Reading a minibinder interface on a TetR family regulator from Cyanophyceae

Arg84 stands out on this surface: a positive charge on a helix that also carries Glu82 and Asp88, with Glu149 and Glu169 close by on other helices. It belongs to the target, a TetR family transcriptional regulator protein from Cyanophyceae; such proteins typically bind DNA and switch genes off. Beyond this charged patch, the site offers small Ala81, Ser134 and Gly135, the loop residues Gln136 and Leu137, and a greasy stretch including Ile141, Leu173 and Val180.

Structures and outcomes alike are computed, not measured, and the predicted effects on binding could be wrong.

Target sequence: MTTHERLTRQNWLETGLNLLGTHGEKALTIERLCKITNRSKGSFYHHFKNRDEFTVAILEHWQSEYTDRIISTVDRLDNLAERRQTLDRLVARLDSQIERAIRNWSGSDERVWQVLKSVDEKRIEYVAKLIGDSGQLERKIALELAIIEYATFIGLQHLYPDAEDVWIEQIFLRLAQLTVSFND

The binder is a 66-residue minibinder of three helices. Helix 1 runs across much of the site, helix 2 covers Ala81 and the Gly135-Gln136 loop, and helix 3 reaches only Phe182. This is the first baseline.

Starting binder: MFYAARALTYYAFAKQYARKNGGDKEKLRKVRDYIKDMYENFGDEMTDEQRELMEKIIRKLDELLK

The two are predicted to dock like this:
């Protein structure tokens, strides 16, 4: 696959993800994708055999770009504080509409559920690795803290989709404060 | 950025660990060094309130290391 073909294919997939985020999985039609991109159905079929193949490709693209590539980028860093800061920065760039749409879709599609399960496991595992290393915590505790952090993050995406980063930080600060007394 | 929340969480576990293990200071030192490194490298990204809390946590960890 040439560089031009790879970039064009990625453009179709990113358009599909954005459409999924704004209008849900039922809006993922070839006609609508062509209208948004101002491209022909013939151009679509050069990259994808049919809509079903495009659906699979979207999920693979989402996992690759918004999980695997992020982990790979962070894992190249040697400094633990830099790893955590970089992970936070990259995660803050994730589109919560797309994240919610994929999770909602998983309730009605087994393929989506399997990909989402794999993504959730990878994300929790990597967060647990960073927590364990940074906090010098036993594996079980690091995993439990990672699950709490990730579940809270996912829950806030659904409950408060328009929440500002500062507000989200205050929620996590409150949670951390439950375990601390400076008077001891 | 969740600097203060993470520092509080790690301090809480470090304090609990220090009480149970009678002064295995290698783990405590690594946690203190991580929080200190975060403060030194990313302090410009913190609010005044966050920096003050981070400084307090570092002092408390130093106390545990004595």
């Amino acid at each position: 696959m040439t560089t031009h073909e790879r970039l064009t294919r990625q453009n179709w997939l990113e358009t599909g993800l954005n459409l999924l985020g704004t209008h849900g999985e039922k809006a993922l039609t070839i006609e609508r994708l062509c209208k948004i991109t101002n491209r022909s159905k013939g151009s679509f079929y050069h990259h994808f055999k049919n809509r079903d193949e495009f659906t699979v490709a979207i999920l693979e693209h989402w996992q690759s770009e918004y999980t695997d590539r992020i982990i790979s980028t962070v894992d190249r860093l040697d400094n633990l504080a830099e790893r955590r800061q970089t992970l936070d920065r990259l995660v803050a760039r994730l589109d919560s509409q797309i994240e919610r749409a994929i999770r909602n879709w998983s309730g009605s599609d087994e393929r989506v559920w399997q990909v989402l399960k794999s993504v959730d496991e990878k994300r929790i595992e990597y967060v647990a690795k960073l927590i364990g290393d940074s906090g010098q915590l036993e594996r079980k505790i690091a995993l439990e803290l990672a699950i709490i952090e990730y579940a809270t993050f996912i829950g806030l995406q659904h409950l408060y989709p328009d929440a500002e980063d500062v507000w989200i930080e205050q929620i996590f600060l409150r949670l951390a404060q439950l375990t601390v007394s400076f008077n001891d | 950025m969740f600097y203060a929340a993470r520092a509080l969480t790690y301090y809480a576990f470090a304090k609990q660990y220090a009480r149970k293990n009678g002064g295995d200071k290698e783990k405590l030192r690594k946690v203190r060094d991580y929080i200190k490194d975060m403060y030194e490298n990313f302090g410009d990204e913190m609010t005044d309130e966050q920096r003050e809390l981070m400084e307090k946590i570092i002092r408390k960890l130093d106390e545990l290391l004595k």

1. The first round pairs Ala4 to Ile on helix 1 with Val31 to Phe on helix 2. Together they are predicted to diminish binding strongly, so the baseline stays. In the baseline, Ala4 lightly meets the target's Leu173, and Val31 rests against Gly135 and Gln136. The model finds no reliable placement for the variant, so its contacts cannot be read. Extra bulk may fit poorly at one site or both, but the pair hides which.

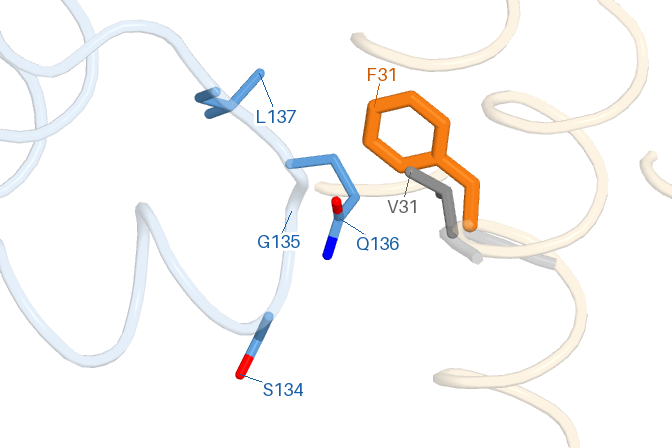
Close-up of Val31 to Phe (old side chain gray, new orange), with target residues Ser134, Gly135, Gln136 and Leu137 in blue. Only one of the repeated predictions is pictured each time, with dashes for its possible hydrogen bonds; the text follows the consensus of the predictions, so the two can differ.

2. Next come Ala12 to Arg on helix 1 and Asp37 to Phe on helix 2. Binding is predicted to hold about level, and the baseline is kept. Arg12 hydrogen-bonds to the backbone of the target's Ala176 and Gln177, while Phe37 gives up Asp37's hydrogen bond to Asn79 and lies against Asn79, Ala81 and Glu82 instead. Gains and losses may simply offset each other, though the pairing prevents a separate verdict on either.

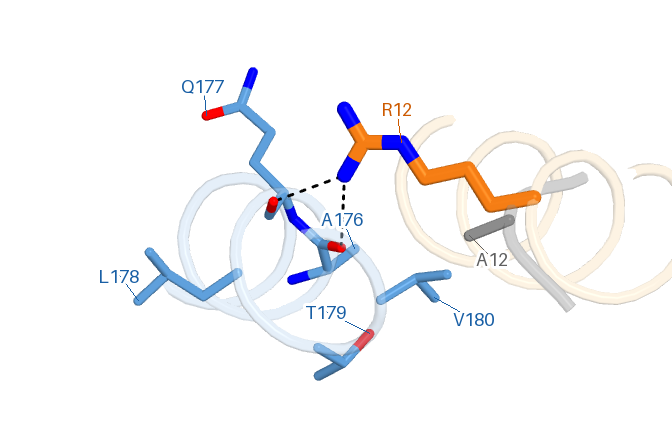
Close-up of Ala12 to Arg, with target residues Ala176, Gln177, Leu178, Thr179 and Val180.

3. Val31 to Ala, on helix 2, is tried alone. It is predicted to diminish binding strongly; the baseline does not change. Val31 touches the target's Gly135 and Gln136, whereas Ala31 keeps no steady contact. Lys27 gains a hydrogen bond to Gln136's backbone but loses its salt bridge with Glu138. The likeliest reason is size: Ala is too short to fill the space beside the loop.

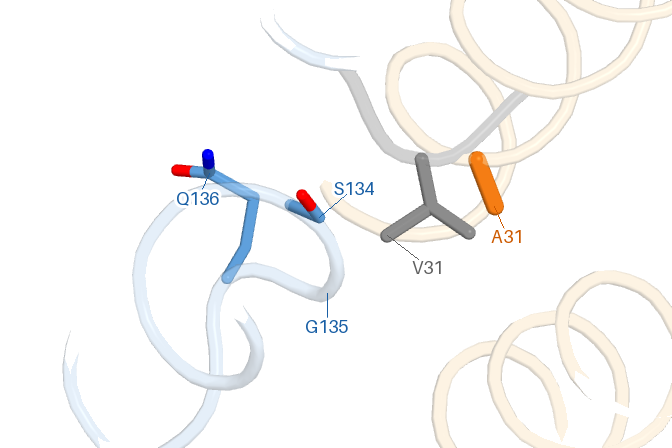
Close-up of Val31 to Ala, with target residues Ser134, Gly135 and Gln136.

4. This round's single substitution is Tyr3 to Leu, near the start of helix 1. The prediction is that it diminishes binding, and the baseline carries on. Tyr3 only grazes the target's Gln85; Leu3 makes fuller contact there, and Tyr17 gains a hydrogen bond to Gln136's backbone. Met1, however, loses Asp88 and Arg89. Perhaps a greasy side chain against polar Gln85 does not repay that loss.

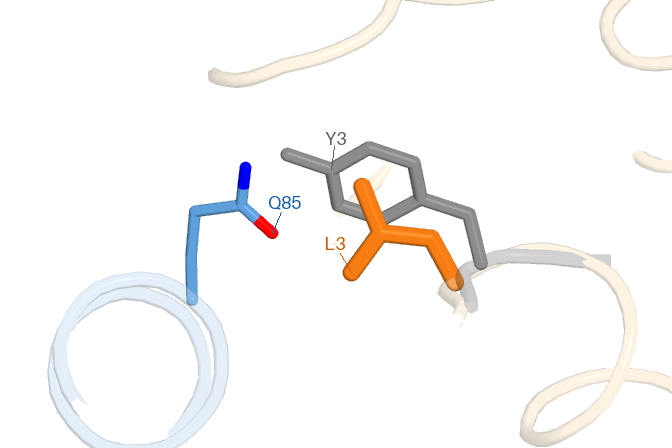
Close-up of Tyr3 to Leu, with target residue Gln85.

5. Arg6 to Ile on helix 1 is combined with Met38 to Phe on helix 2. The pair is predicted to diminish binding strongly, leaving the baseline in place. Arg6 forms salt bridges with the target's Asp88 and Glu149, despite lying close to the like-charged Arg84. Ile6 keeps only the contact with Arg84, while Phe38 reaches Ala81 and Gln85. The binder also shifts on the surface. Neutral Ile cannot pair with the acids, a probable part of the loss, although Phe38 may share the blame.

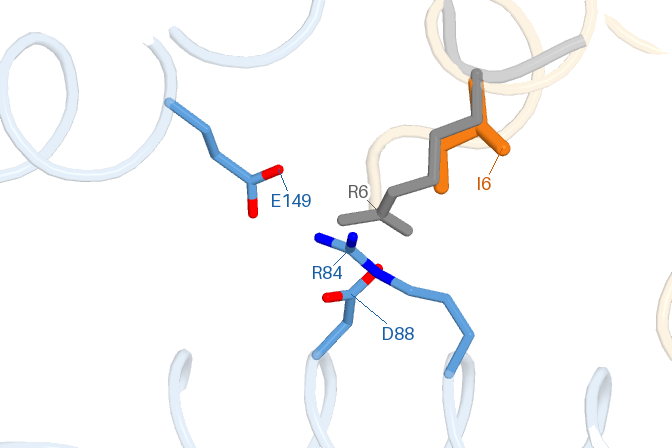
Close-up of Arg6 to Ile, with target residues Arg84, Asp88 and Glu149.

6. Here Tyr3 to Trp on helix 1 joins Val31 to Ile on helix 2. Binding is predicted to diminish, and the baseline remains. Trp3 meets the target's Gln85 more fully than Tyr3 does, but Ile31 keeps Gly135 and loses Gln136. Met1 also drops its contact with Gln85 and its backbone hydrogen bond to Glu169. The longer Ile may sit less well by the loop than Val; the pair leaves that unproven.

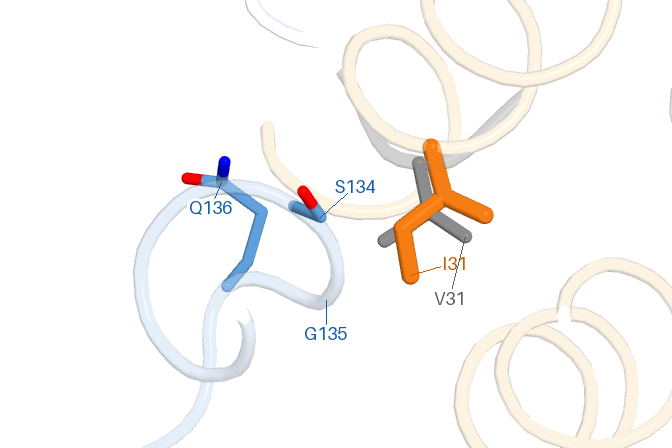
Close-up of Val31 to Ile, with target residues Ser134, Gly135 and Gln136.

7. Tyr11 to Leu on helix 1 and Leu53 to Tyr on helix 3 are made together. They are predicted to diminish binding, so the baseline holds. Tyr11 touches the target's Val180 and Phe182, and Leu53 also touches Phe182; neither replacement keeps a steady contact. Tyr17 gains hydrogen bonds to the backbone of Gly135 and Gln136, evidently without making up the difference. Lost greasy contact is a reasonable explanation, but it cannot be assigned to one position.

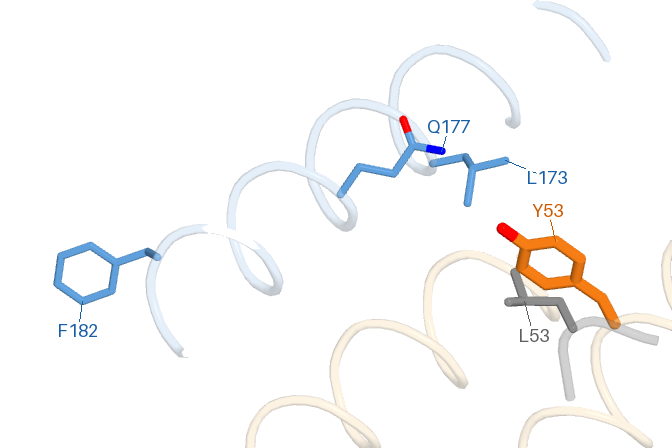
Close-up of Leu53 to Tyr, with target residues Leu173, Gln177 and Phe182.

8. Val31 to Thr on helix 2 stands alone in this round. It is predicted to diminish binding, and the baseline is unchanged. Thr is close to Val in size but carries a hydroxyl, and its contact with the target's Gly135 and Gln136 becomes slight. No hydrogen bond appears in exchange. The added polarity probably costs more than it returns here.

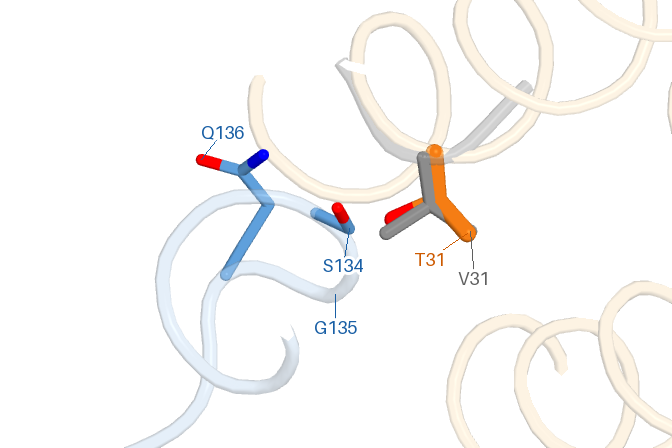
Close-up of Val31 to Thr, with target residues Ser134, Gly135 and Gln136.

9. Lys27 to Phe, at the beginning of helix 2, is the only substitution. The prediction is a strongly diminished binding, and the baseline persists. Lys27 lies along the target's Gln136 and forms a salt bridge with Glu138. With Phe27 the model settles on no trustworthy pose, so new contacts cannot be compared. Phe has no charge to offer Glu138, which may contribute.

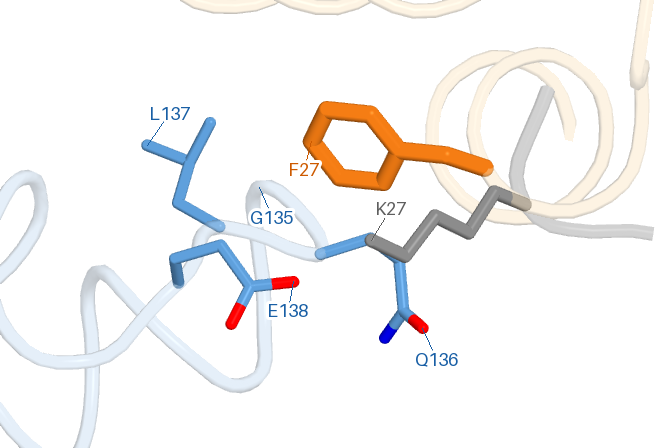
Close-up of Lys27 to Phe, the variant laid onto the earlier design's pose, with target residues Gly135, Gln136, Leu137 and Glu138.

10. On helix 3, Ile57 to Val removes a little length. Binding is predicted to stay about the same, and the baseline is retained. Ile57 touches the target's Phe182, while Val57 has no steady contact; Lys27's salt bridge with Glu138 also disappears. The contact with Phe182 may therefore matter little at this position.

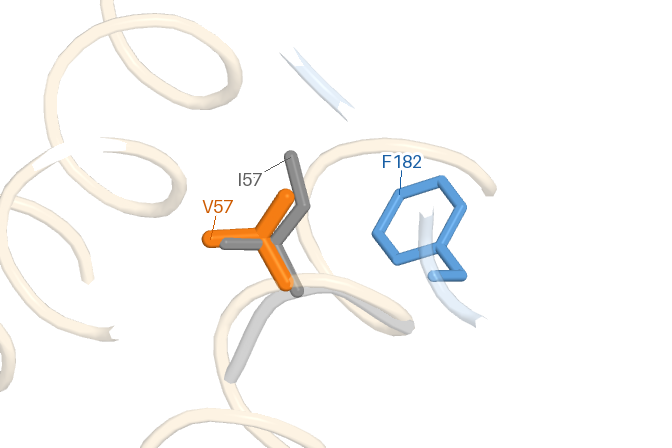
Close-up of Ile57 to Val, with target residue Phe182.

11. Phe13 to Tyr on helix 1 arrives with Lys56 to Arg on helix 3. The two are predicted to boost binding, and both enter the new baseline. Tyr13 still meets the target's Leu137 and Ile141, exchanging Leu145 for Thr179. Arg56 loses Lys56's contact with Phe182, as Leu8 and Leu53 lose theirs. Lys27 gains a hydrogen bond to Gln136's backbone. Tyr keeps the aromatic ring while adding polarity, which may suit this mixed surface, but the pair does not isolate its effect.

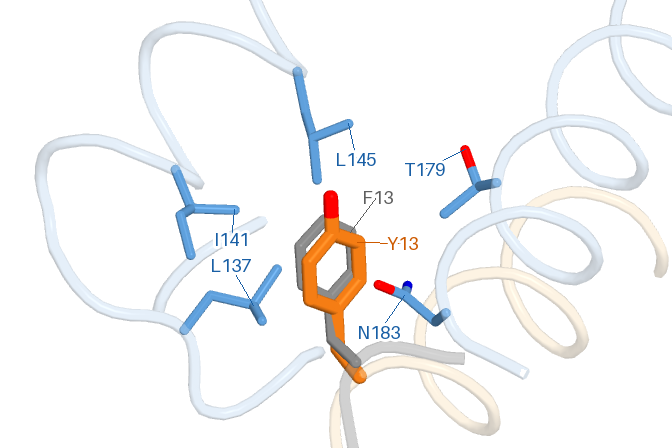
Close-up of Phe13 to Tyr, with target residues Leu137, Ile141, Leu145, Thr179 and Asn183.

12. Tyr3 to Trp returns, now alone on the new baseline. It is predicted to diminish binding, so that baseline stands. Trp3 both touches the target's Gln85 and hydrogen-bonds to it, and Tyr17 gains a bond to Gln136's backbone. Lys27 loses its own bond to that backbone. The contacts do not clearly explain the result; a better-looking local contact is not enough.

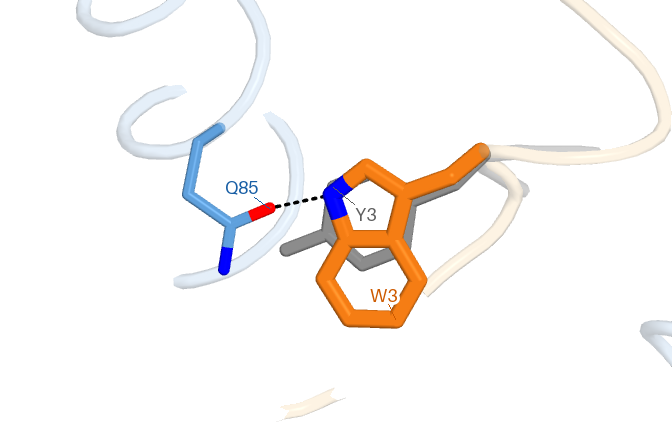
Close-up of Tyr3 to Trp, with target residue Gln85.

13. Met38 to Glu on helix 2 is a single substitution. It is predicted to boost binding, and Glu38 joins the baseline. Like Met38, it rests against the target's Ala81. Glu45 gains contact with Gln85, but Arg6 loses its salt bridge with Glu149 and Gln50 its hydrogen bond to Glu169. These changes do not explain the gain. A negative charge in the neighborhood of Arg84 might help, though no salt bridge between them is modelled.

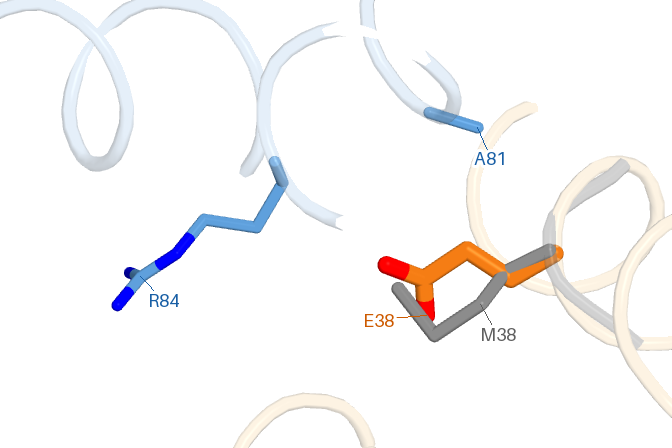
Close-up of Met38 to Glu, with target residues Ala81 and Arg84.

14. Met1 to Phe in the leading loop accompanies Tyr13 to Phe on helix 1. Binding is predicted to diminish strongly, and the baseline stays put. Phe13 keeps the target's Leu137, Ile141 and Leu145 and adds Thr179. Phe1, by contrast, loses Met1's firm contacts with Gln85, Asp88 and Arg89 and its backbone hydrogen bond to Glu169. Losing that anchor is a likely contributor, but the missing Tyr13 hydroxyl could matter too.

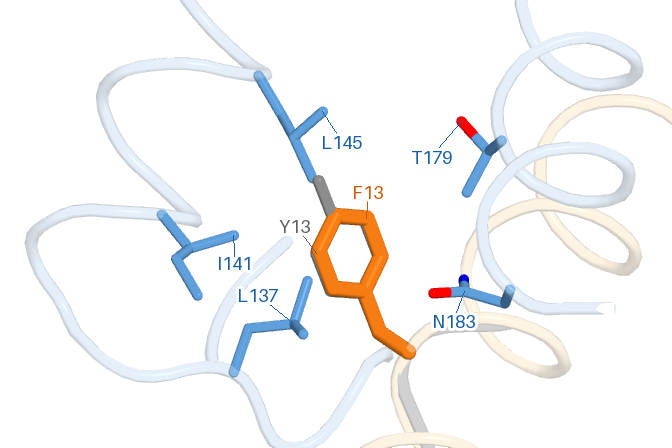
Close-up of Tyr13 to Phe, with target residues Leu137, Ile141, Leu145, Thr179 and Asn183.

15. Lys15 to Met on helix 1 and Lys27 to Thr on helix 2 are tested as a pair. They are predicted to diminish binding strongly, so the baseline is kept. Lys15 has no steady target contact, whereas Lys27 touches Gln136 and hydrogen-bonds to its backbone. The variant's placement is too uncertain to read. Thr is shorter than Lys and uncharged, so a lost reach to the loop is plausible.

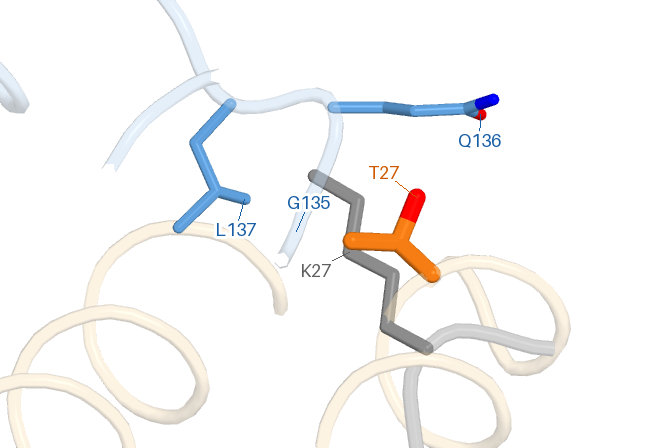
Close-up of Lys27 to Thr, with target residues Gly135, Gln136 and Leu137.

16. Helix 1 receives both Arg6 to Tyr and Leu8 to Ile. The combination is predicted to diminish binding strongly, and the baseline goes forward unaltered. Tyr6 hydrogen-bonds to the target's Glu149 and touches Ile131, but Arg6's salt bridge with Asp88 is gone. Ile8 trades Ala176, Gln177 and Val180 for Phe182. Losing the positive charge facing Asp88 probably hurts, with an unknown share due to Ile8.

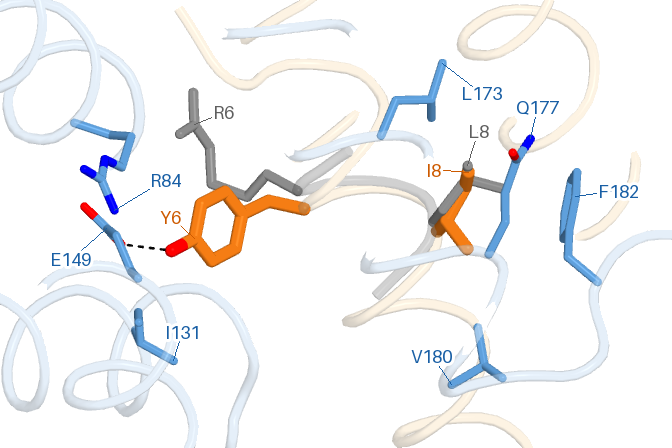
Close-up of Arg6 to Tyr and Leu8 to Ile, with target residues Arg84, Ile131, Glu149, Leu173, Gln177, Val180 and Phe182.

17. Two helix 2 aromatics change: Tyr34 to Phe and Phe42 to His. Binding is predicted to diminish strongly, leaving the baseline as it is. Phe34 retains the target's Leu80, Ala81 and Ser134. His42 keeps Gln85 but loses Ala81 and Glu82, and Tyr10 loses Leu137. The smaller, more polar His may cover Ala81 poorly, though the lost Tyr34 hydroxyl cannot be excluded.

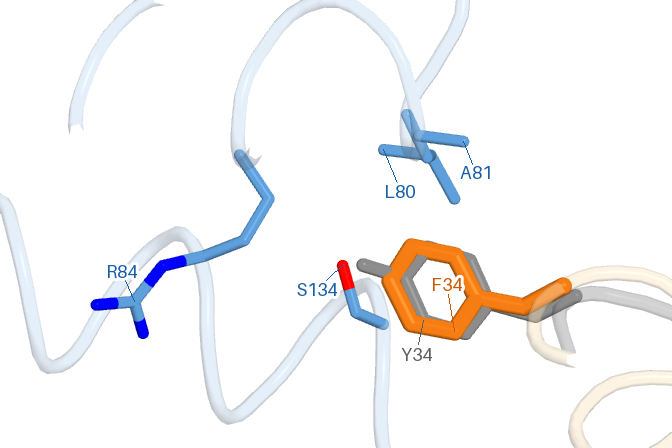
Close-up of Tyr34 to Phe, with target residues Leu80, Ala81, Arg84 and Ser134.

18. Phe2 to Gly in the leading loop is joined by Asn41 to Leu on helix 2. Together they are predicted to boost binding, and both are carried forward. Phe2 lies against the target's Ile168, Glu169 and Phe172; Gly2 only brushes Glu169. Met1 now reaches Glu149 and Phe172, and Ala5 adds Leu173. Leu41 makes light contact with Asn79, Ala81 and Glu82. With little bulk at position 2, Met1 may be freer to take over at Phe172, but Leu41 could also contribute.

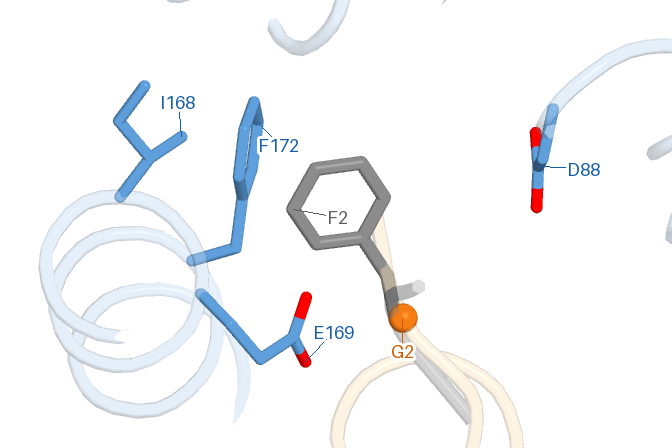
Close-up of Phe2 to Gly, with target residues Asp88, Ile168, Glu169 and Phe172.

The best design overall is this last baseline, carrying Gly2, Tyr13, Glu38, Leu41 and Arg56. Its binding is predicted to be far stronger than the starting design's, and its modelled interface is confident.

Final binder: MGYAARALTYYAYAKQYARKNGGDKEKLRKVRDYIKDEYELFGDEMTDEQRELMERIIRKLDELLK

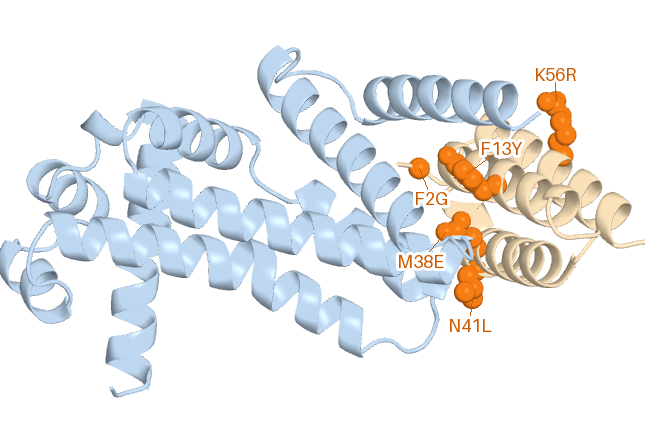
The whole final complex, target pale blue and binder pale orange, with the side chains that differ from the start as orange spheres.

What this target wants, as far as the predictions show, is a close fit around its Gly135-Gln136 loop. They favor Val at binder position 31: Ala and Thr each lower predicted binding alone, while Phe and Ile do so only in pairs. Position 27 favors Lys, which can reach Gln136; Phe fails there alone, and Thr in a pair. Position 6 seems to need Arg's positive charge opposite Asp88, though both replacements came with other changes. Along helix 1, Leu8 and an aromatic residue at 13 cover greasy ground, with Tyr at 13 favored but never isolated. On helix 2, Tyr34 and Phe42 cover Ala81 and its neighbors, and changing both is costly. Glu at 38 is favored on its own evidence, even though its contacts do not say why. Tyr3 is best left alone, since Leu and Trp both lower predicted binding despite fuller contact with Gln85. Gly2 and Leu41 are favored as a pair. Contact with Phe182 appears dispensable, at least from Ile57. The things to avoid are poorly fitting or polar replacements at 31, loss of charge at 6 or 27, and judging a substitution by its local contacts alone.